# Recognition of the repressor MdtR by a nanobody

The target was MdtR, an HTH-type transcriptional repressor from Bacillus subtilis: MKSADQLMSDIQLSLQALFQKIQPEMLESMEKQGVTPAQLFVLASLKKHGSLKVSEIAERMEVKPSAVTLMADRLEQKNLIARTHNTKDRRVIDLSLTDEGDIKFEEVLAGRKAIMARYLSFLTEEEMLQAAHITAKLAQAAETDEKQNMKRGNG

The starting binder was a nanobody (VHH): EVQLLESGGGEVQPGGSLRLSCAASGFDVSTSLMSWYRQAPGKQREWVSTIKSSGSIYYAESVKGRFTISRDNAKNTLYLQMSSLRAEDTAVYYCAKSFRGKDFKDPLLEIIYWGQGTLVTVKP

Predicted complex (target, then binder):
Amino acid sequence: MKSADQLMSDIQLSLQALFQKIQPEMLESMEKQGVTPAQLFVLASLKKHGSLKVSEIAERMEVKPSAVTLMADRLEQKNLIARTHNTKDRRVIDLSLTDEGDIKFEEVLAGRKAIMARYLSFLTEEEMLQAAHITAKLAQAAETDEKQNMKRGNG
Amino acid sequence: EVQLLESGGGEVQPGGSLRLSCAASGFDVSTSLMSWYRQAPGKQREWVSTIKSSGSIYYAESVKGRFTISRDNAKNTLYLQMSSLRAEDTAVYYCAKSFRGKDFKDPLLEIIYWGQGTLVTVKP
């Protein structure tokens, strides 16, 4: 039976190796669909909230409004989002998904799910249930912890 | 547009010191998770240090006690003060802004903005 220290090391190395394989595939899939990670975040935010002002997106992304305006121009050129005048202040512009934007968002998510499903296909059904339970437990603990995985380059 | 511009690299003797700067635009350094990374010739890019918006600071074990990360919010600039430099510190150093959104629950999606890097060479 391996020691707790040995098991922790094994888990860390295995997770690192797995993610190093998955992340490039996820990025390649998104690139082929013409969506950057920042653009996907904007689409996701609009899907979740219906519509948002440029300032609200900028706050959520931790960037200045001018950076969001440039990104919104590119998304609008692809017909993925639409601009409308705010009903309370007509000088304020709201952003929302178009029908094409909603479809694109779901297609990008489907592509990412397909990649994950392929890697998970190596597990038995029992192993899948255990993995789902274990990862959910760790994810919940991580949400409450101020400490982040800064040492692995996530900042 | 988000931009990061590193400077301050150069040649230095072992035991010497350098201060790297990263001028940021398109976002506020004070509200961001900011990091330094480095890539030695023939090696993978490795994490060096992080400062969070809260002010919490973290270092890779290999640089603890020798490197200090800081920021000047008024100048919107991130710094890395390096001292007691060794040959193994020779690398291209990169400034990075990291972002992980709350509205999208894909744990493998992280947005990282990179600078072009600045070369640090520690001579014999």
């Amino acid at each position: 039976m391996k020691s707790a220290d040995q098991l922790m090391s094994d888990i860390q190395l295995s997770l690192q190796a797995l993610f190093q394989k998955i992340q490039p595939e996820m990025l390649e899939s998104m690139e082929k669909q013409g969506v950057t990670p920042a653009q996907l975040f904007v689409l996701a935010s609009l899907k979740k909230h219906g519509s948002l002002k440029v300032s609200e997106i900028a706050e959520r992304m931790e960037v200045k409004p001018s950076a969001v305006t440039l990104m919104a121009d590119r998304l609008e050129q692809k017909n993925l989002i639409a601009r409308t005048h705010n009903t309370k202040d007509r000088r304020v512009i709201d952003l929302s998904l178009t029908d094409e934007g909603d479809i694109k968002f779901e297609e990008v998510l489907a592509g990412r799910k397909a990649i994950m499903a392929r890697y998970l296909s190596f597990l038995t059904e029992e192993e899948m249930l255990q993995a789902a339970h274990i990862t959910a437990k760790l994810a919940q603990a991580a949400e409450t912890d101020e400490k982040q995985n800064m040492k692995r380059g996530n900042g | 547009e988000v931009q990061l511009l590193e400077s301050g690299g150069g040649e230095v003797q072992p035991g010497g010191s350098l201060r790297l700067s990263c001028a940021a635009s398109g976002f506020d350094v004070s509200t961001s998770l900011m990091s330094w990374y480095r890539q030695a010739p023939g090696k993978q890019r490795e994490w060096v240090s992080t400062i969070k918006s809260s002010g919490s600071i973290y270092y890779a074990e290999s640089v603890k006690g020798r490197f200090t990360i800081s920021r000047d919010n008024a100048k919107n600039t991130l710094y890395l003060q390096m001292s007691s430099l060794r040959a193994e510190d020779t690398a291209v150093y990169y400034c990075a802004k990291s972002f992980r959104g709350k509205d999208f629950k894909d744990p493998l999606l992280e947005i990282i903005y990179w600078g072009q890097g600045t070369l640090v060479t520690v001579k014999p």

The site was largely helical. The binder's CDR3 loop lay across hydrophobic target residues, including Phe19, Leu40 and Phe41, and paired with the charged Lys48, Arg60 and Arg112. CDR1 met the target loop from Glu62 to Lys64. Residues are numbered sequentially along each chain, without an antibody scheme.

None of these binders was made or assayed, and all structures and binding effects were computed.

## CDR3 on the hydrophobic helices

The first design, Leu108Val, shortened a binder residue that rested against target Phe19, Ile22 and Met116. Its predicted association was on par with that of the starting binder, which was retained. No reliable pose emerged to show how valine was accommodated.

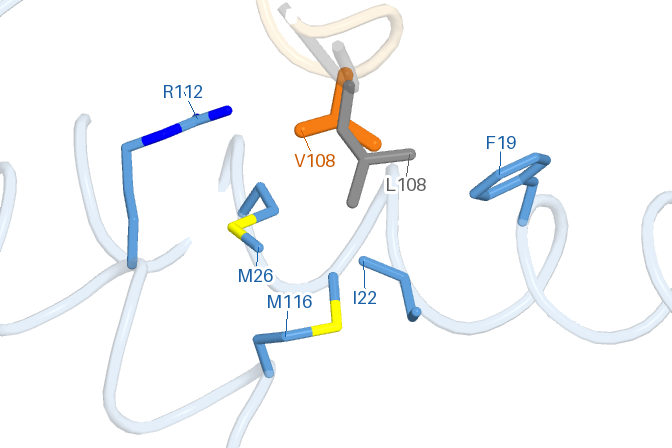
Leu108Val is shown with the old side chain in gray, the new one in orange, and target residues including Phe19, Ile22 and Met116 in blue. Dashes in these pictures mark polar contacts in a single prediction; the text counts only contacts that most of the models share.

Phe104Leu removed a binder ring that contacted target Leu40, Ala44, Phe105 and Leu109. Computed binding strength was probably lower than at the start, and phenylalanine stayed. The complex could not be placed with confidence, so poorer filling of this patch was only a possible cause.

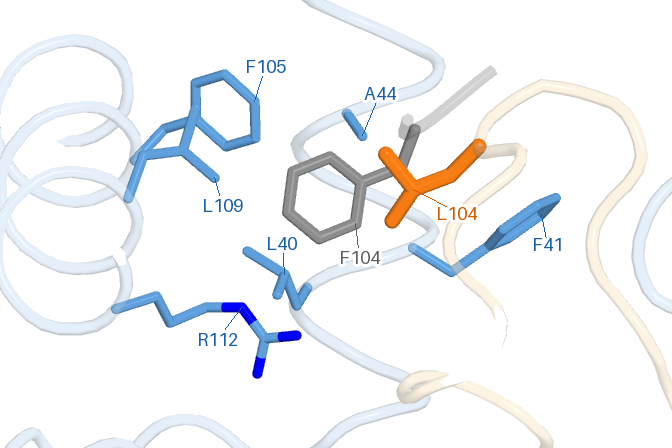
Phe104Leu is shown near target Leu40, Ala44, Phe105 and Leu109.

Leu109Ile altered the binder's own Leu109, which grazed target Pro37, Leu40 and Arg112. Modelled binding moved neither up nor down, and leucine was kept. The new contacts remained uncertain.

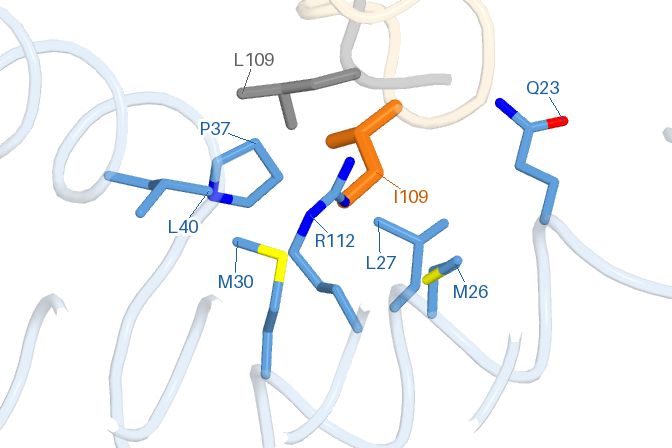
Binder Leu109Ile is shown among target Met30, Pro37, Leu40 and Arg112.

Phe104Tyr added a hydroxyl to the ring lying on target Leu40, Ala44, Phe105 and Leu109. Association was predicted to match that of the starting binder, which remained in place. There was no dependable pose, but the contrast with leucine hinted that an aromatic ring suited this version of the loop.

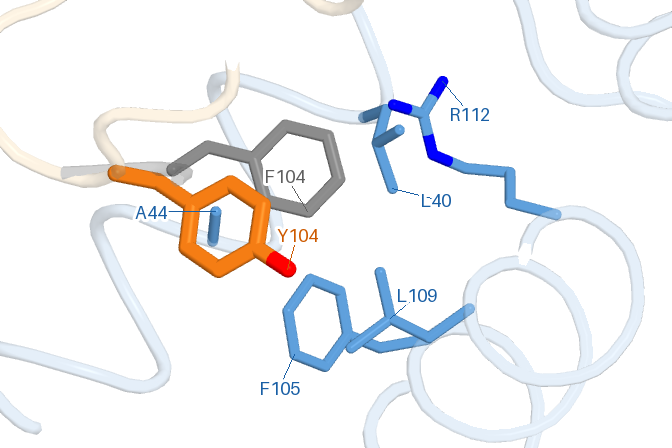
Phe104Tyr is shown beside target Leu40, Ala44, Phe105 and Leu109.

Leu108Phe enlarged the binder residue facing target Phe19, Ile22 and Met116. Predicted binding strength was higher than at the start, and this became the best design so far. The ring kept those partners and also reached target Met26. Aromatic rings pack well against methionine, so the longer reach probably accounted for the gain.

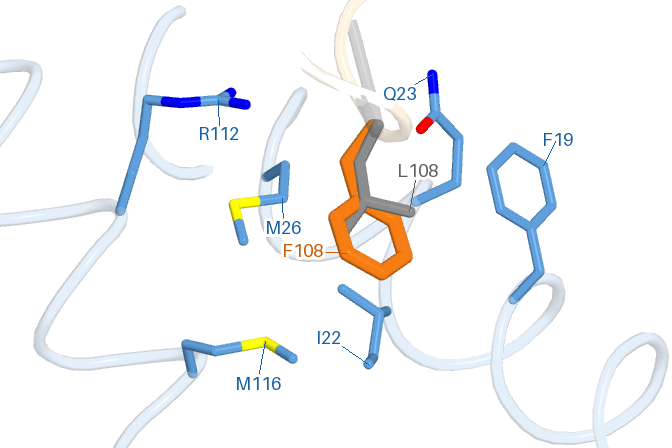
Leu108Phe is shown with target Phe19, Ile22, Met26 and Met116.

## The base and middle of CDR3

Tyr113Leu replaced a binder residue in light contact with target Ala38 and Met61. Modelled binding held steady, and the replacement was not kept. Leucine brushed target Pro37 and the pose shifted. New framework contacts, including binder Val2 on target Met71, may have offset losses at target Arg60 and Glu62.

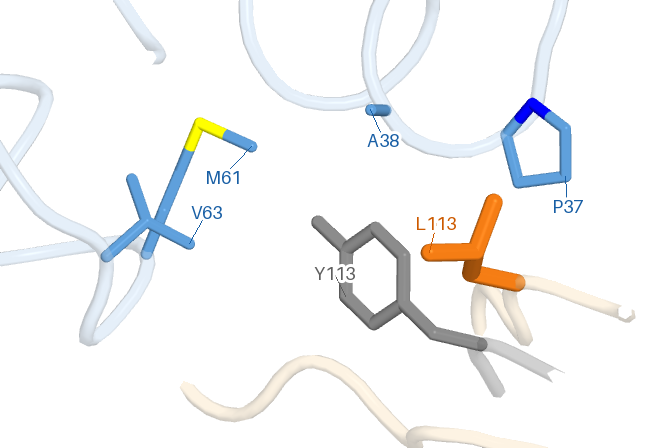
Tyr113Leu is shown near target Pro37, Ala38 and Met61.

Asp103Glu lengthened a binder residue that lay on target Phe41, hydrogen-bonded to Ser45 and His49, and formed salt bridges with Lys48 and Arg60. Predicted association was on par with the best design so far, and aspartate stayed. Glutamate kept only the Arg60 bridge, but gains elsewhere, including a bridge from binder Lys102 to target Glu146, perhaps compensated.

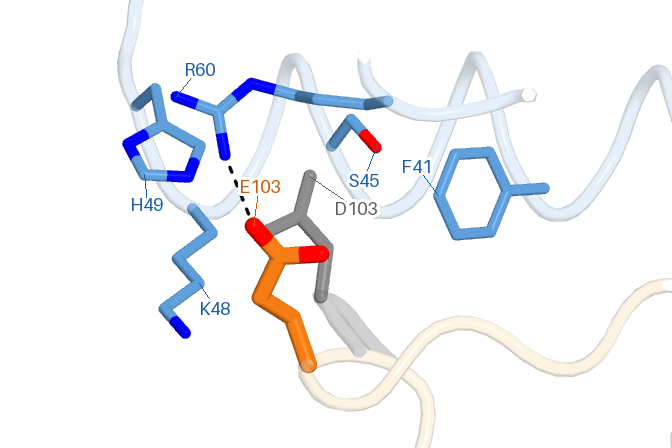
Asp103Glu is shown with target Ser45, Lys48, His49 and Arg60.

Lys97Arg exchanged the binder side chain that donated a hydrogen bond to the backbone of target Glu62. Computed binding strength seemed level, so lysine was retained. Arginine, also a cationic donor, made the same bond, which probably explained the tolerance despite some rearranged contacts elsewhere.

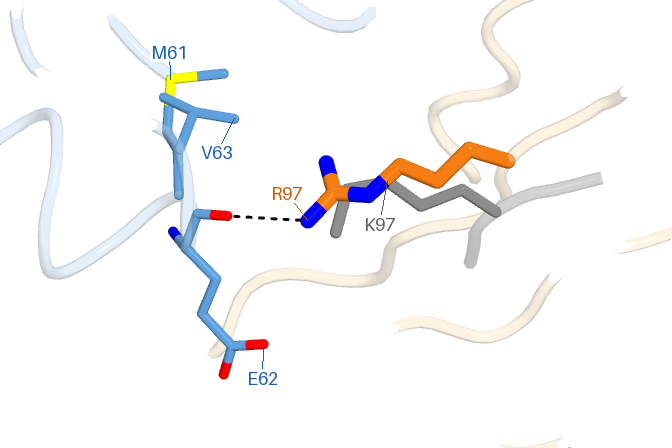
Lys97Arg is shown beside target Met61, Glu62 and Val63.

Lys105Pro changed a binder residue with no persistent target partner. Per the model, binding moved upward, and the proline was carried forward with Phe108. It settled against target Leu109. The likely benefit was this nonpolar contact, perhaps helped by proline's restriction of the loop backbone.

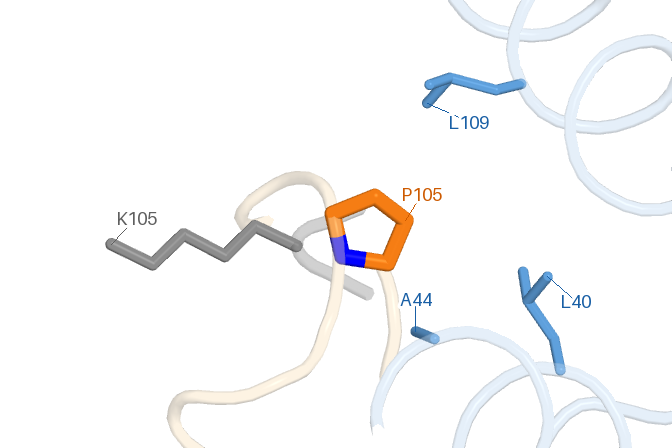
Lys105Pro is shown near target Leu40, Ala44 and Leu109, with the old binder laid onto the new pose.

Tyr113Glu introduced a charge where the binder's tyrosine skimmed target Ala38, Met61 and Val63. In the prediction, association was probably disfavored relative to the best design so far, and tyrosine stayed. Glutamate hydrogen-bonded to the backbone of target Ala38, but the pose shifted and binder Phe99 left target Phe41, Arg60 and Glu62. The loss at Phe41, not seen with Leu113, may have tipped the balance.

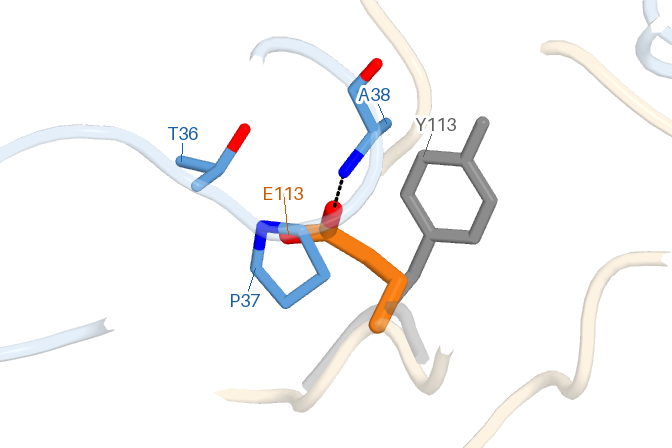
Tyr113Glu is shown near target Thr36, Pro37 and Ala38, with the old binder superimposed on the new pose.

Phe104Ser removed a binder ring that, in the proline-containing loop, no longer held any steady target contact. Predicted binding strength was far higher than for the best design so far, and Ser104 joined Pro105 and Phe108. Serine only grazed target Phe41, and binder Phe99 lost its contact with target Arg60, so the contacts did not explain the gain. A small polar residue may have let the loop seat more easily once the ring was idle.

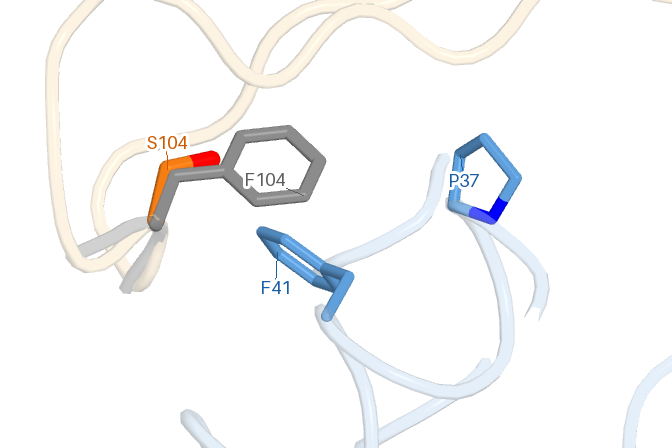
Phe104Ser is shown with target Pro37 and Phe41.

Arg100Asp reversed the charge of a binder residue that scarcely reached target Gln23. Modelled binding moved downward, and arginine was kept. The new residue made a backbone hydrogen bond with target Glu62 in a shifted pose. The cost probably lay elsewhere, as binder Asp28, Phe99 and Asp103 lost contacts with target Lys64, Met61 and Phe41, respectively.

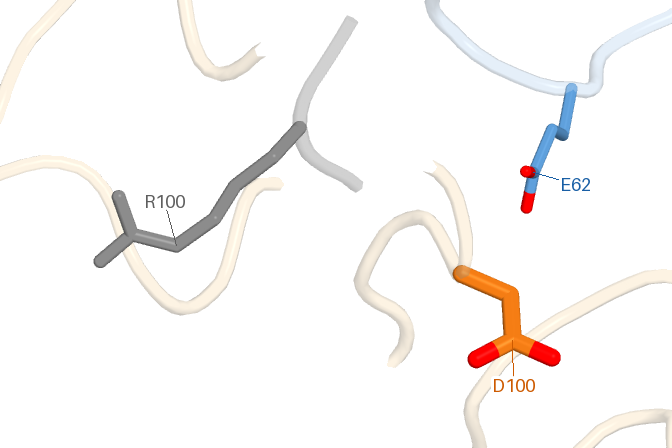
Arg100Asp is shown beside target Glu62, with the old binder laid onto the new pose.

Glu110Ile replaced a binder carboxylate at the fringe of target Gln23 and Pro37. Predicted association was disfavored, and the design was set aside. Isoleucine packed against target Phe19 and Gln23, and binder Glu1 gained a salt bridge to target Arg74. These added contacts left the decline unexplained.

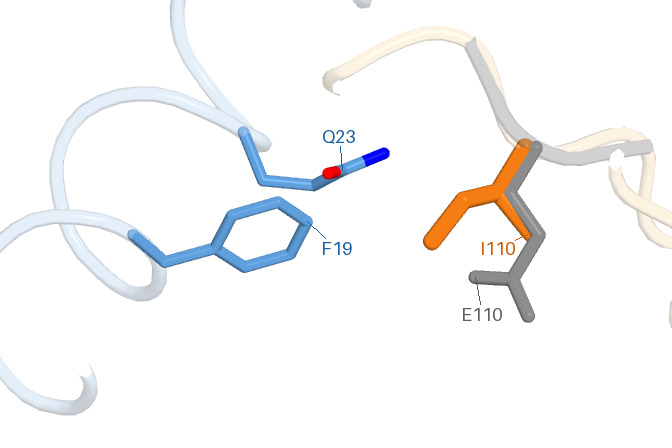
Glu110Ile is shown with target Phe19 and Gln23.

## CDR1 and the surface around target Phe41

Phe27Asp replaced the CDR1 ring that lay against target Val63. Computed binding strength was far lower than for the best design so far, and the ring was retained. No trustworthy pose was obtained. A short, charged side chain would be a poor partner for valine and might also have unsettled CDR1.

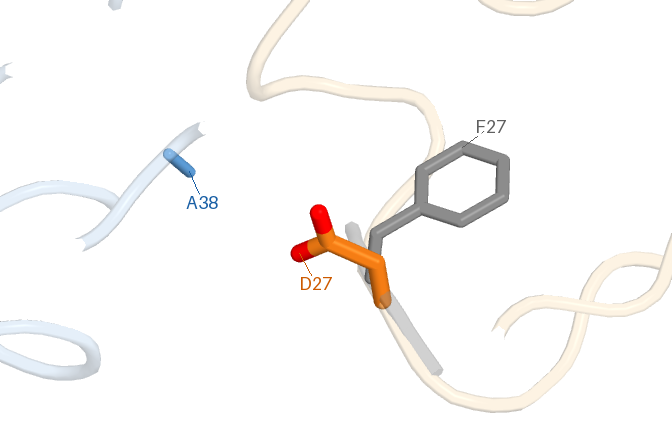
Phe27Asp is shown with target Ala38, the old binder being overlaid on the new pose.

Back in CDR3, Ser104Met enlarged the residue that lightly touched target Phe41. Per the model, binding moved sharply downward, and serine stayed. Methionine packed against Phe41 while binder Leu109 lost its hold there, and the binder's bonds from Phe108 to target Gln23 and from Asp28 to target Lys64 disappeared. Despite new contacts elsewhere, bulk at 104, whether methionine or phenylalanine, seemed to hinder the proline-containing loop.

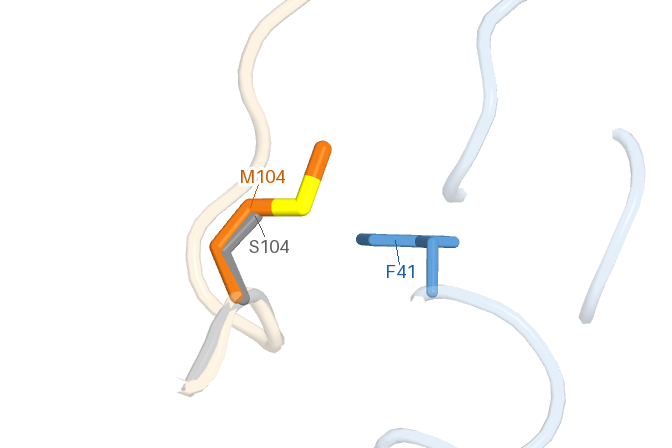
Ser104Met is shown beside target Phe41.

Asp28Thr removed the CDR1 charge that paired with target Lys64. Predicted association was on par with the best design so far, which was retained. Threonine made only glancing contact with Lys64, while binder Leu109 gained a contact with target Arg112. The salt bridge therefore appeared dispensable, and its loss alone was unlikely to explain the earlier declines.

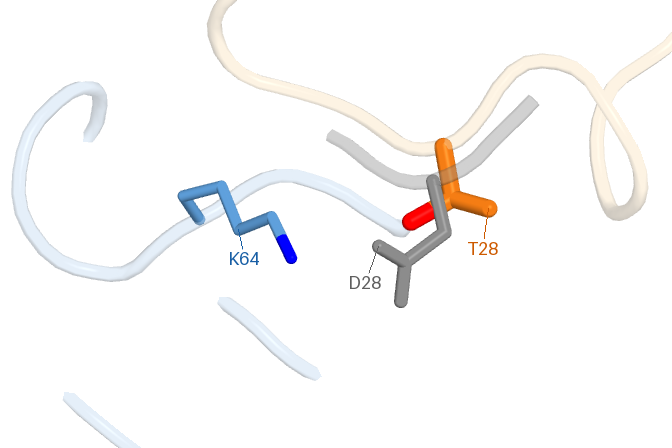
Asp28Thr is shown beside target Lys64.

Gly26Tyr added a side chain where the binder's backbone hydrogen-bonded to that of target Lys64. Computed binding strength seemed level, and glycine was kept. Tyrosine preserved the bond and lay against target Ser66 and Ala67, while binder Glu1 left target Leu70. New polar contacts also formed elsewhere, but the gains may have been too peripheral to matter.

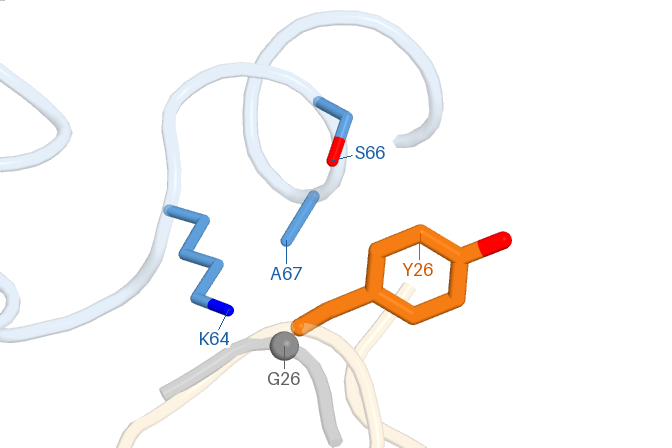
Gly26Tyr is shown with target Lys64, Ser66 and Ala67.

## The interface as a whole

The best design overall was Phe104Ser/Lys105Pro/Leu108Phe, predicted to bind far better than the start through a confidently modelled interface: EVQLLESGGGEVQPGGSLRLSCAASGFDVSTSLMSWYRQAPGKQREWVSTIKSSGSIYYAESVKGRFTISRDNAKNTLYLQMSSLRAEDTAVYYCAKSFRGKDSPDPFLEIIYWGQGTLVTVKP

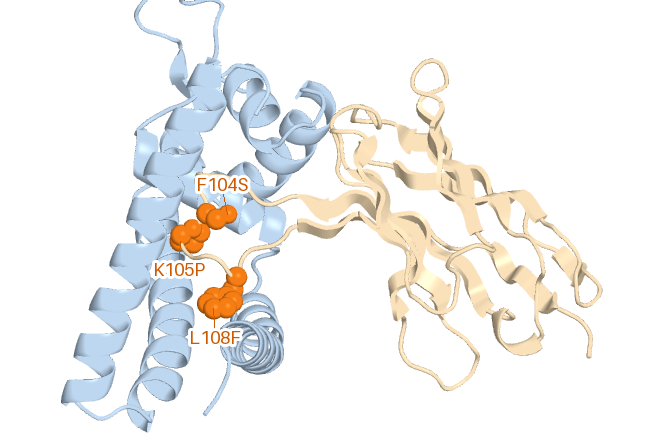
The final complex is shown with the target in pale blue, the binder in pale orange, and the side chains of Phe104Ser/Lys105Pro/Leu108Phe as orange spheres.

The predictions favored a CDR3 with well-placed nonpolar side chains: an aromatic ring at 108 for target Phe19, Ile22, Met26 and Met116, and proline at 105 for target Leu109, with a small residue beside it at 104. Binder Phe99, Leu109 and Ile111 gathered around target Phe41. Acidic binder residues met the basic ones nearby, Asp103 pairing with target Lys48 and Arg60, and Asp106 with target Arg112. Positions 99, 106 and 111 were never varied, so their importance was inferred from contacts alone. In CDR1, the ring at 27 against target Val63 appeared to matter more than the charge at 28.

The predictions disfavored aspartate at binder positions 27 and 100, isoleucine at 110, bulk at 104 once Pro105 was present, and probably glutamate at 113. Added contact did not by itself improve predicted binding, and each replacement had to be judged together with its effect on the rest of the interface.